# Design review: an antibody Fv against a bacterial cupin

The target is a bacterial Cupin type-2 domain-containing protein.

Target sequence: MKINHSSHEANRTEMEASMFHVIPRSEQKQSPNRTILFEGGRYGAPISLFLMDAEPGQGPALHVHPYPETWIVHSGEAEFTVGEQTIKGEAGDIIVVDPETPHRFVNTGTTRLEMTCIHASDHVIQTWL

Starting Fv, numbered sequentially along each chain: VH: QVQLQQSGPRLVRPSQTLSLTCAISGDSDNINSNPWSWIRQSPSRGLEWLGRTNPFLLGENEYAVSVKSRITVNPDTSRNQFTLQLNSVTPEDTALYYCARIDSAGLLHDEYYWGQGTLVTVSS VL: QSALTQPASVSGSPGQSITISCTGTSSNKRFDLSLTWYQQHPDKAPKVLLYYLNKRPSGVSSRFSGSKSGNTASLTISGLQAEDQADYHCSSIVGIDEVVFGGGTKLTVL

A model of the two together, with the target as the first chain:
């Protein structure tokens, strides 16, 4: 770590067998739909994250991953599609989706939906259906 | 309800860039929430999927291997549209080009949309 | 290069049943989840006939059905009608996220 996304130092090639990394908000990749992606691979972390901040009616299309995905709902409410089932989720819920299971969610509330989507992989592998 | 309207030139010279635009109208979908595809059709190769937008993996659109070195698909959120750019075209790129939503909103949902098609001829 | 193989043409008489095959390189859950059949009449965009192997969208006749054996999916059209004369395409996901189409099958109604 290196000019990693947290560094203000030049030439970091020998720097860090680092005990930690900080990724400042200004270096986080945010999509136009406000979603932030973190892929742990460049930091040696075995997970990746989407930090979702969805407006009412928003959510991703149906997709699968070759690994499990865990959803943590922080605020708001959502309708989750998992296989052929629909389930409701609200703040405080943790939902685990098995590998190769079709899934999506949509903000069905009237406020913003904030969730973390944890991928058991150091980078995102996604197949849109 | 949702409609896809294509625009762009119908004649492109060899070695130049083919550029097409697909505008999305209607209330149900947003270019930033769903993937959207370009597909072409020719007598010799049939239907060929070329690529799709990826609203959650910035800069990581998926492209067909056959065109991956020459293609760019760009969303434009301010205009709710997306574009196809295919570089270094040859007469073998002559085809009917479609933009489409071929990805599902759920296993029980059947909302698929196709543009009207644009016949692009690559010829001197 | 297509990873899905379809016969170039099939034919049948009104009232008969016909089957159009689509053979892939593997048979796994993603094949079933992504296997889509399209009907295309001349000068029109393809129309989804079946998705997720065997599910029919609203408005598609129950004469159209889908099935699979091994790595071969089949579209069956029962009670063949003149308007069924069209091109039929299958599609599926290969690898992680690449969509491929079969070469297409021209159905002639005799």
């Amino acid at each position: 770590m290196k000019i990693n996304h947290s560094s203000h130092e030049a030439n970091r090639t020998e720097m860090e067998a680092s005990m930690f990394h900080v990724i400042p908000r200004s270096e986080q990749k945010q999509s136009p739909n406000r979603t932030i992606l973190f892929e742990g691979g460049r930091y040696g972390a075995p997970i990746s994250l989407f930090l979702m901040d969805a407006e009412p009616g928003q959510g991703p299309a149906l997709h699968v991953h070759p690994y499990p995905e865990t959803w943590i709902v922080h605020s708001g409410e959502a309708e989750f599609t998992v296989g052929e089932q629909t389930i409701k989720g609200e703040a405080g819920d943790i939902i685990v989706v098995d590998p190769e299971t079709p899934h999506r969610f949509v903000n069905t509330g009237t406020t913003r939906l904030e969730m973390t989507c944890i991928h058991a992989s150091d980078h995102v592998i996604q197949t849109w259906l | 309800q949702v409609q896809l309207q294509q625009s762009g030139p119908r004649l492109v010279r060899p070695s130049q860039t083919l550029s097409l635009t697909c505008a999305i109208s209607g209330d149900s979908d947003n270019i930033n929430s769903n993937p959207w595809s370009w597909i072409r059709q020719s007598p010799s190769r049939g239907l060929e999927w070329l690529g799709r937008t990826n609203p959650f993996l910035l800069g990581e659109n998926e492209y067909a291997v056959s065109v991956k070195s020459r293609i760019t698909v760009n969303p434009d959120t301010s205009r709710n549209q997306f574009t196809l750019q295919l570089n270094s075209v040859t007469p073998e790129d002559t085809a009917l080009y479609y933009c489409a939503r071929i990805d599902s909103a759920g296993l029980l949902h059947d909302e698929y949309y196709w543009g009207q098609g644009t016949l692009v001829t690559v010829s001197s | 290069q297509s990873a899905l193989t379809q016969p170039a043409s099939v034919s049948g008489s009104p009232g008969q049943s016909i089957t159009i095959s689509c053979t892939g390189t593997s048979s796994n859950k993603r094949f079933d989840l992504s296997l889509t059949w399209y009907q295309q009449h001349p000068d029109k965009a393809p129309k989804v006939l079946l998705y997720y192997l065997n599910k029919r969208p609203s408005g598609v006749s129950s004469r159209f059905s889908g099935s699979k054996s091994g790595n071969t999916a089949s579209l069956t059209i029962s009670g063949l009608q003149a308007e069924d004369q069209a091109d039929y395409h299958c599609s599926s996901i290969v690898g992680i996220d690449e969509v491929v189409f079969g070469g297409g099958t021209k159905l002639t109604v005799l």

Every structure here is predicted, and every binding outcome is computed from those structures rather than measured.

## CDR-L1 and the VH loops

Should VL R30Y be made, recognition of the target is predicted to improve over the starting design. In CDR-L1, VL Arg30 forms a salt bridge with target Glu100 and a hydrogen bond to target Thr127. The tyrosine lies against both residues, reaches target Val64 as well, and hydrogen-bonds to Glu100. Meanwhile, neighbouring VL Lys29 takes over the salt bridge. The likely benefit is that the loop gains aromatic packing while the target's carboxylate keeps a charged partner. This mutant becomes the reference, the running best on which each new mutant is built and against which it is judged.

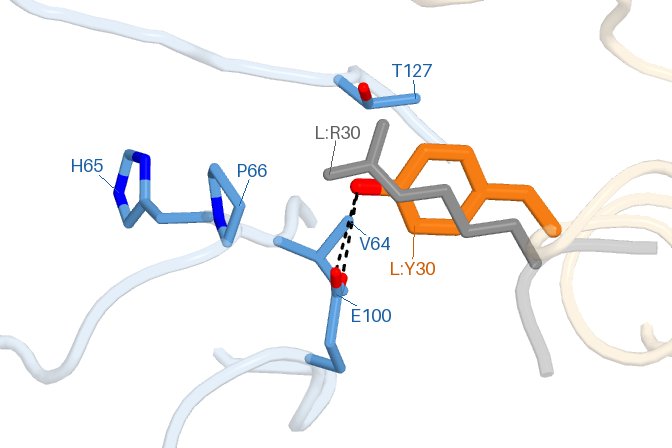
VL R30Y beside target Val64, Glu100 and Thr127, with the old side chain in gray, the new one in orange and target residues in blue. The close-ups each come from a single predicted structure, whose polar contacts are dashed; some don't hold up in repeat predictions, and the text doesn't count them.

With VH N54V+I102V in place, predicted binding falls. VH Asn54, in CDR-H2, hydrogen-bonds to target Trp128, whereas valine can only rest against it. The adjoining residues also lose contacts: VH Pro55 with target Trp128, VH Phe56 with target Thr35, and VH Leu57 with target Val124. VH position 102, in CDR-H3, has no consistent contact with either side chain. The lost hydrogen bond is a plausible cause, but an indirect effect of I102V cannot be excluded. Neither change is kept.

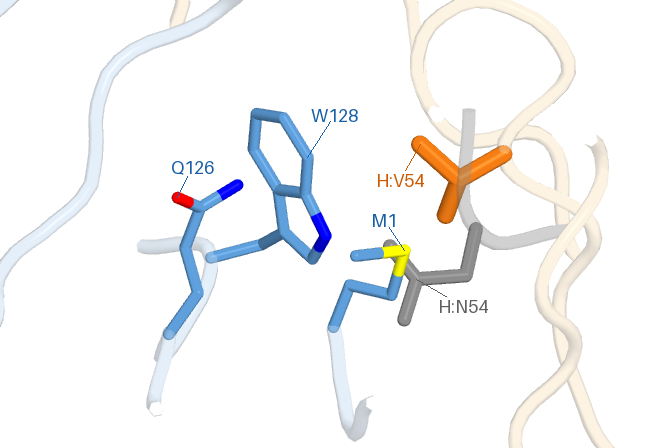
VH N54V with target Met1, Gln126 and Trp128.

In the model, VH S33N renders the binder about as sticky toward the target as before. VH Ser33, in CDR-H1, only grazes target Asn33, Gly59, Pro60 and Ala61. Asparagine settles against target Gln58, and VH Asn54 gains packing against target Trp128. The new amide finds no hydrogen bond to the target, which may be why the extra contact brings no clear benefit. The reference keeps its serine.

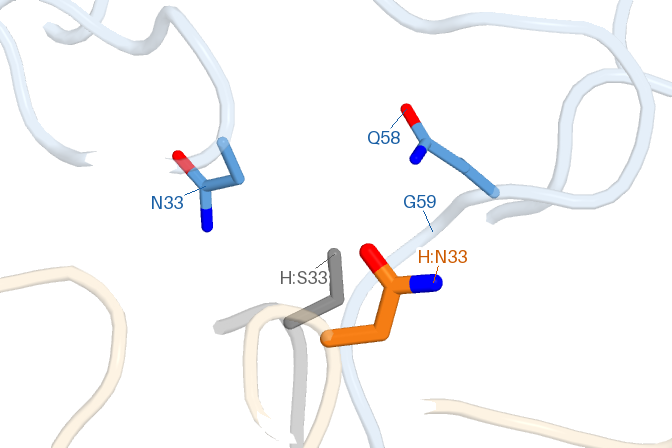
VH S33N with target Asn33, Gln58 and Gly59.

The VH S33Q+N34Y double substitution enhances predicted affinity for the target. VH Gln33 touches target Gln58, as asparagine does, and also hydrogen-bonds to the backbone of target Gly59. Its extra methylene probably brings the amide within reach. Next door, VH Asn34 gives up a hydrogen bond to the backbone of target Ala61, and the tyrosine leans on that alanine instead. This comparison cannot divide the credit between the changes, and both enter the reference.

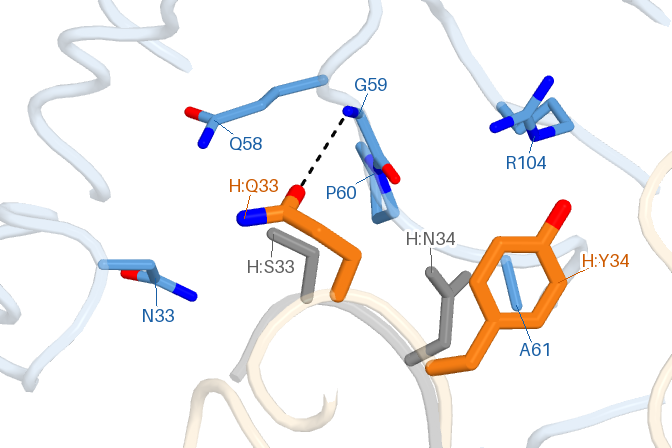
VH S33Q+N34Y with target Gln58, Gly59, Pro60, Ala61 and Arg104.

## Around the target's C-terminus

Should VH P35M + VL L33W be made, recognition of the target is expected to deteriorate sharply. In the reference, VH Pro35 of CDR-H1 sits against target Trp128, and VL Leu33 of CDR-L1 meets target Pro102 and Leu129. The mutant cannot be placed reliably on the target, so there are no new contacts to interpret. Losing proline's rigidity could unsettle one loop, and tryptophan's bulk could crowd the other, but both ideas are conjecture. The pair is discarded.

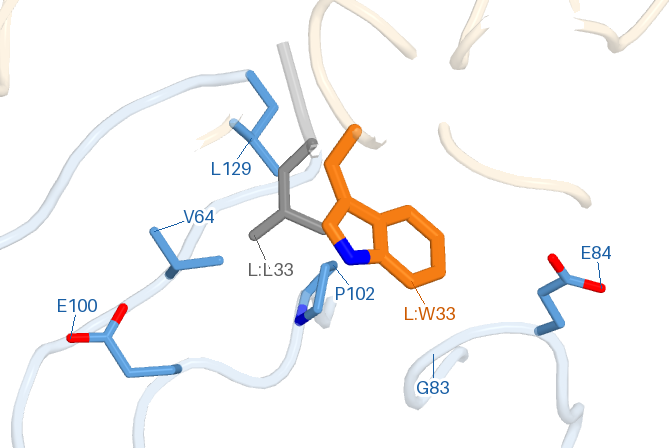
VL L33W with target Val64, Glu84, Glu100, Pro102 and Leu129.

With VL Y30L in place, computed binding falls steeply. The tyrosine's contacts with target Val64, Glu100 and Thr127 disappear, the leucine finds no lasting partner, and the Fv docks differently. Both arginine and tyrosine offer Glu100 a polar group at the end of a long side chain, which leucine cannot do. This suggests that the position needs reach and polarity as well as a packing surface. VL Tyr30 stays.

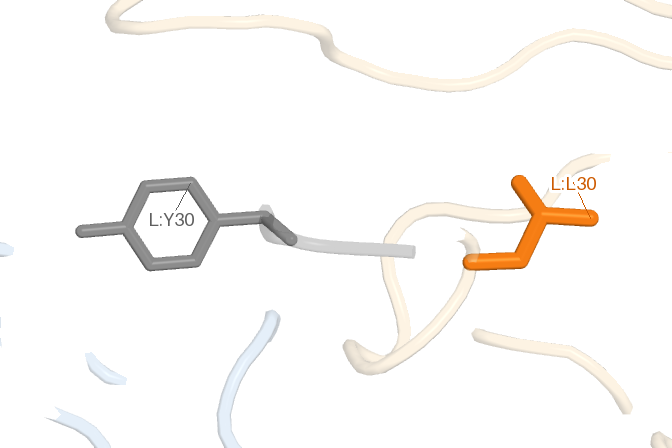
VL Y30L, with the previous binder superimposed on the new pose and no target residue near enough to be drawn.

VH D103G leaves the modelled binder neither clearly more nor less sticky toward the target. In the reference, this CDR-H3 aspartate only brushes target Trp128 and Leu129, and glycine retains a faint contact with Leu129. The side chain appears to contribute little to the interface, so removing it costs little. The change is not carried forward.

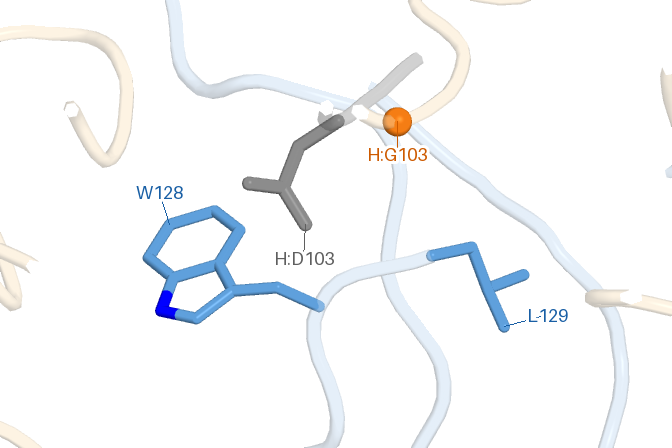
VH D103G with target Trp128 and Leu129.

## CDR-H2 and neighbouring CDR-H1

The VH F56L substitution reduces predicted affinity for the target. The ring of VH Phe56, in CDR-H2, fits among target Asn33, Thr35, Phe50, Met52, Pro60 and Trp128. Leucine keeps only Phe50 and Trp128, and nearby VH Asn54 exchanges its hydrogen bond to Trp128 for simple packing. Although leucine is hydrophobic too, it seems unable to fill the space that the broad, flat ring occupies. The reference retains phenylalanine.

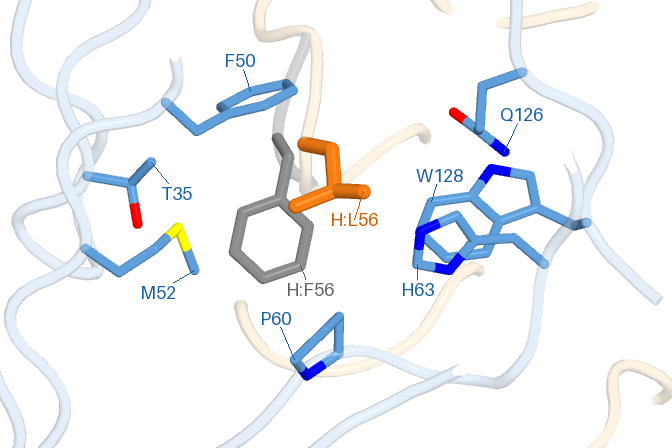
VH F56L with target Thr35, Phe50, Met52, Pro60 and Trp128.

Should VH L57F be made, modelled recognition of the target improves. In the current reference, this CDR-H2 leucine contacts only target Val124. Phenylalanine holds that contact and extends to target Gln126 and to Leu37 and Phe50 on the target's strands. The larger ring probably covers this mostly nonpolar patch more completely, with Phe50 as an aromatic partner. This mutant becomes the reference.

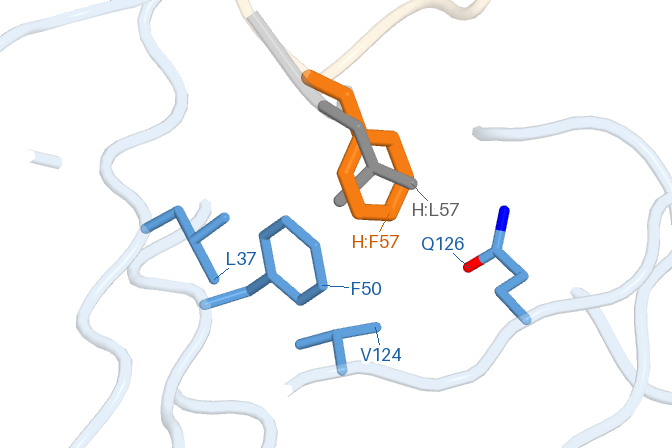
VH L57F with target Leu37, Phe50, Val124 and Gln126.

With the reversion VH Q33S in place, predicted binding falls by a wide margin. In the reference, VH Gln33 lies along target Gln58 and Gly59, hydrogen-bonds to the Gly59 backbone, and pairs its own backbone with that of target Ala61. Serine merely skims this loop. Farther away, VH Phe56 loses target Phe50, and VH Ala105 loses its backbone hydrogen bond to target Arg104. Because VH Tyr34 remains, this mutant isolates the glutamine and shows that it matters in this background, perhaps by steadying the surrounding interface. The tyrosine's own contribution is unresolved, and the reference keeps both residues.

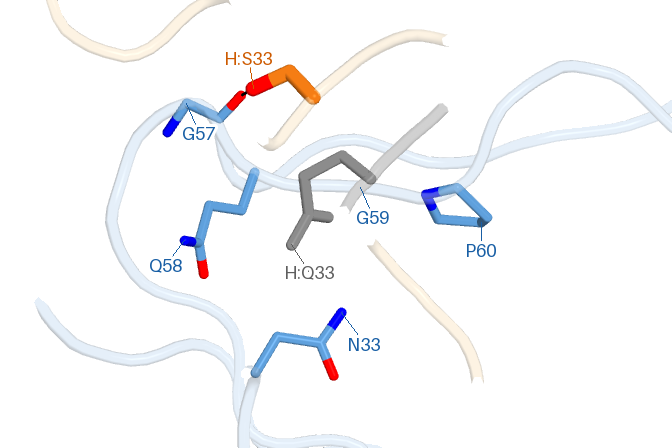
VH Q33S with target Gly57, Gln58, Gly59 and Pro60.

In the prediction, VH L58P makes the binder less sticky toward the target. VH Leu58, in CDR-H2, rests against target Lys29 and Ser31, while proline reaches only Ser31. The hydrogen bond from VH Asn54 to target Trp128 also disappears. Proline is shorter and restricts the backbone, so it may both remove contact surface and distort the loop. The leucine is retained.

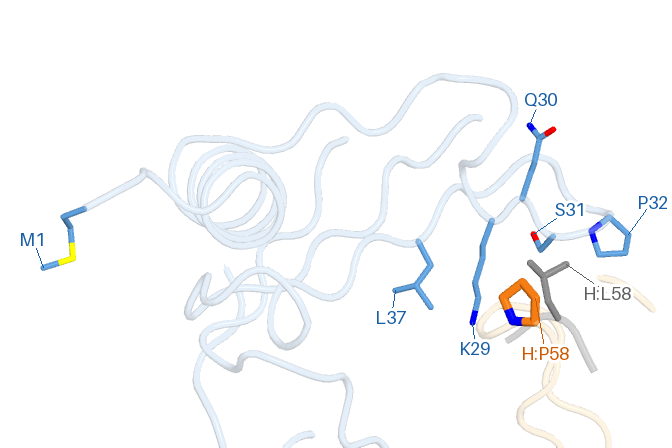
VH L58P with target Lys29, Gln30, Ser31 and Pro32.

The VH N54L substitution greatly reduces computed affinity for the target. Leucine touches target Trp128 but cannot reproduce the asparagine's hydrogen bond, and the Fv shifts on the target. VH Asn32 loses its packing and backbone hydrogen bond with target Asn33, while VH Gln33 slides from target Gln58 to Gly57. VH Pro35 now meets target Ala61 and VH Arg52 hydrogen-bonds to the Trp128 backbone, but these gains do not compensate. Together with the earlier mutant containing N54V, this single change suggests that a compact polar side chain helps seat CDR-H2. VH Asn54 stays.

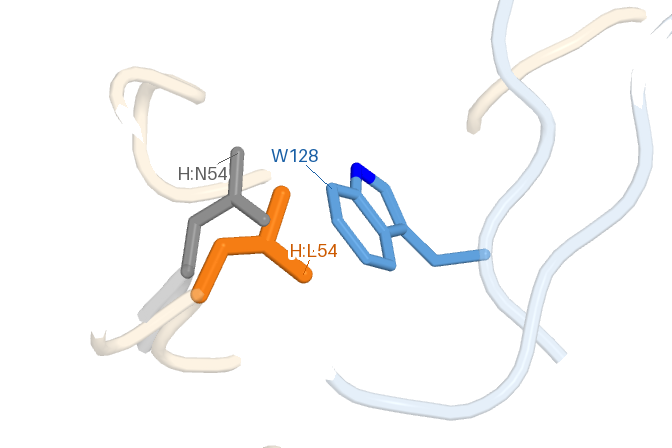
VH N54L beside target Trp128, with the previous binder superimposed on the new pose.

## The edge of CDR-H2 and CDR-H3

Should VH G59Q+Y112N be made, recognition of the target is predicted to deteriorate. Neither VH Gly59 in CDR-H2 nor VH Tyr112 in CDR-H3 consistently touches the target in the reference. The new glutamine reaches target Val124, while the asparagine still has no stable partner.

Elsewhere, VH Asn54, Phe56 and Phe57 gain packing against target Trp128, Gly59 and Pro60, respectively. However, VH Tyr34 loses a hydrogen bond to target Arg104, VH Asn32 loses packing against target Asn33, and VH Phe56 parts from target Thr35. The loops may depend on glycine's flexibility or on support from Tyr112, but the contacts do not identify which change is responsible. Both are dropped.

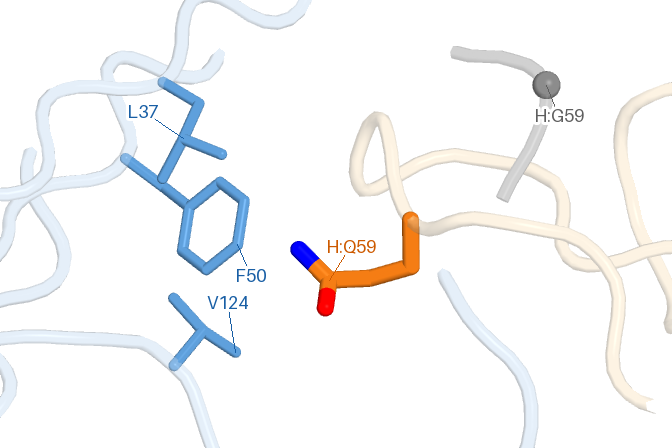
VH G59Q with target Leu37, Phe50 and Val124, showing the previous binder superimposed on the new pose.

With VH L107F in place, predicted binding stays roughly level. This CDR-H3 leucine lies against target Leu62, Gly83 and Glu84. Phenylalanine keeps Gly83 and Glu84 but loses Leu62. The site appears to tolerate the ring without offering it additional surface to cover, and the reference is unchanged.

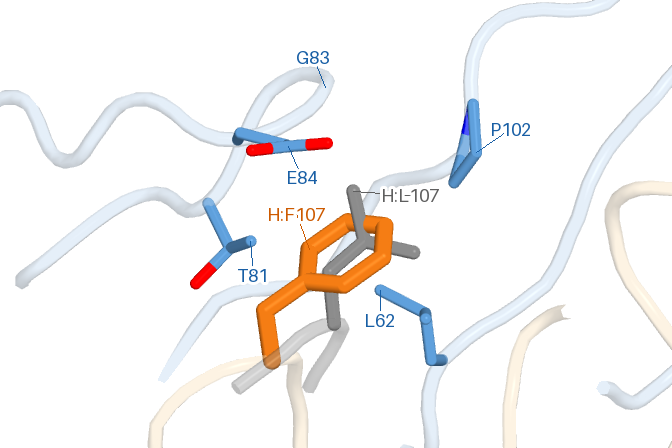
VH L107F with target Leu62, Gly83, Glu84 and Pro102.

## The whole interface

The best design overall carries VL R30Y and VH S33Q+N34Y+L57F. It is predicted to bind far better than the starting Fv, and its interface is modelled with confidence.

Final Fv: VH: QVQLQQSGPRLVRPSQTLSLTCAISGDSDNINQYPWSWIRQSPSRGLEWLGRTNPFFLGENEYAVSVKSRITVNPDTSRNQFTLQLNSVTPEDTALYYCARIDSAGLLHDEYYWGQGTLVTVSS VL: QSALTQPASVSGSPGQSITISCTGTSSNKYFDLSLTWYQQHPDKAPKVLLYYLNKRPSGVSSRFSGSKSGNTASLTISGLQAEDQADYHCSSIVGIDEVVFGGGTKLTVL

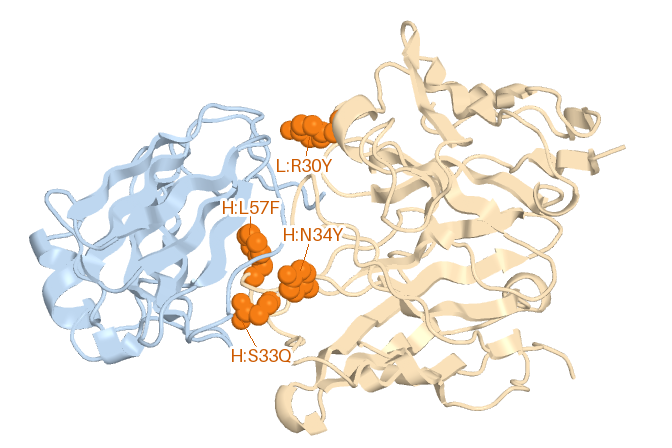
The final complex, with the target in pale blue, the binder in pale orange and side chains that differ from the start as orange spheres.

The predictions favor aromatic rings at VH 56 and 57, covering the hydrophobic surface formed by target Leu37, Phe50, Met52, Val124 and Trp128. Alongside these, they favor polar side chains of suitable length: asparagine at VH 54 for target Trp128, glutamine at VH 33 for the target Gly59 backbone, and tyrosine at VL 30 for target Val64, Glu100 and Thr127.

VH Tyr34, facing target Ala61 and Arg104, belongs to the best model but is never tested alone. Also untested are the salt bridges from VL Lys29 and Lys55 to target Glu100 and Glu84, and the backbone hydrogen bonds from VH Ser104 and Ala105 to target Leu62 and Arg104. There is some latitude at VH 103, which tolerates glycine, and VH 107, which tolerates phenylalanine.

The predictions argue against leucine at VL 30, VH 54 or VH 56, a return to serine at VH 33, and proline in place of VH Leu58. They also disfavor VH N54V+I102V, VH G59Q+Y112N and especially VH P35M + VL L33W, although those verdicts apply only to the pairs.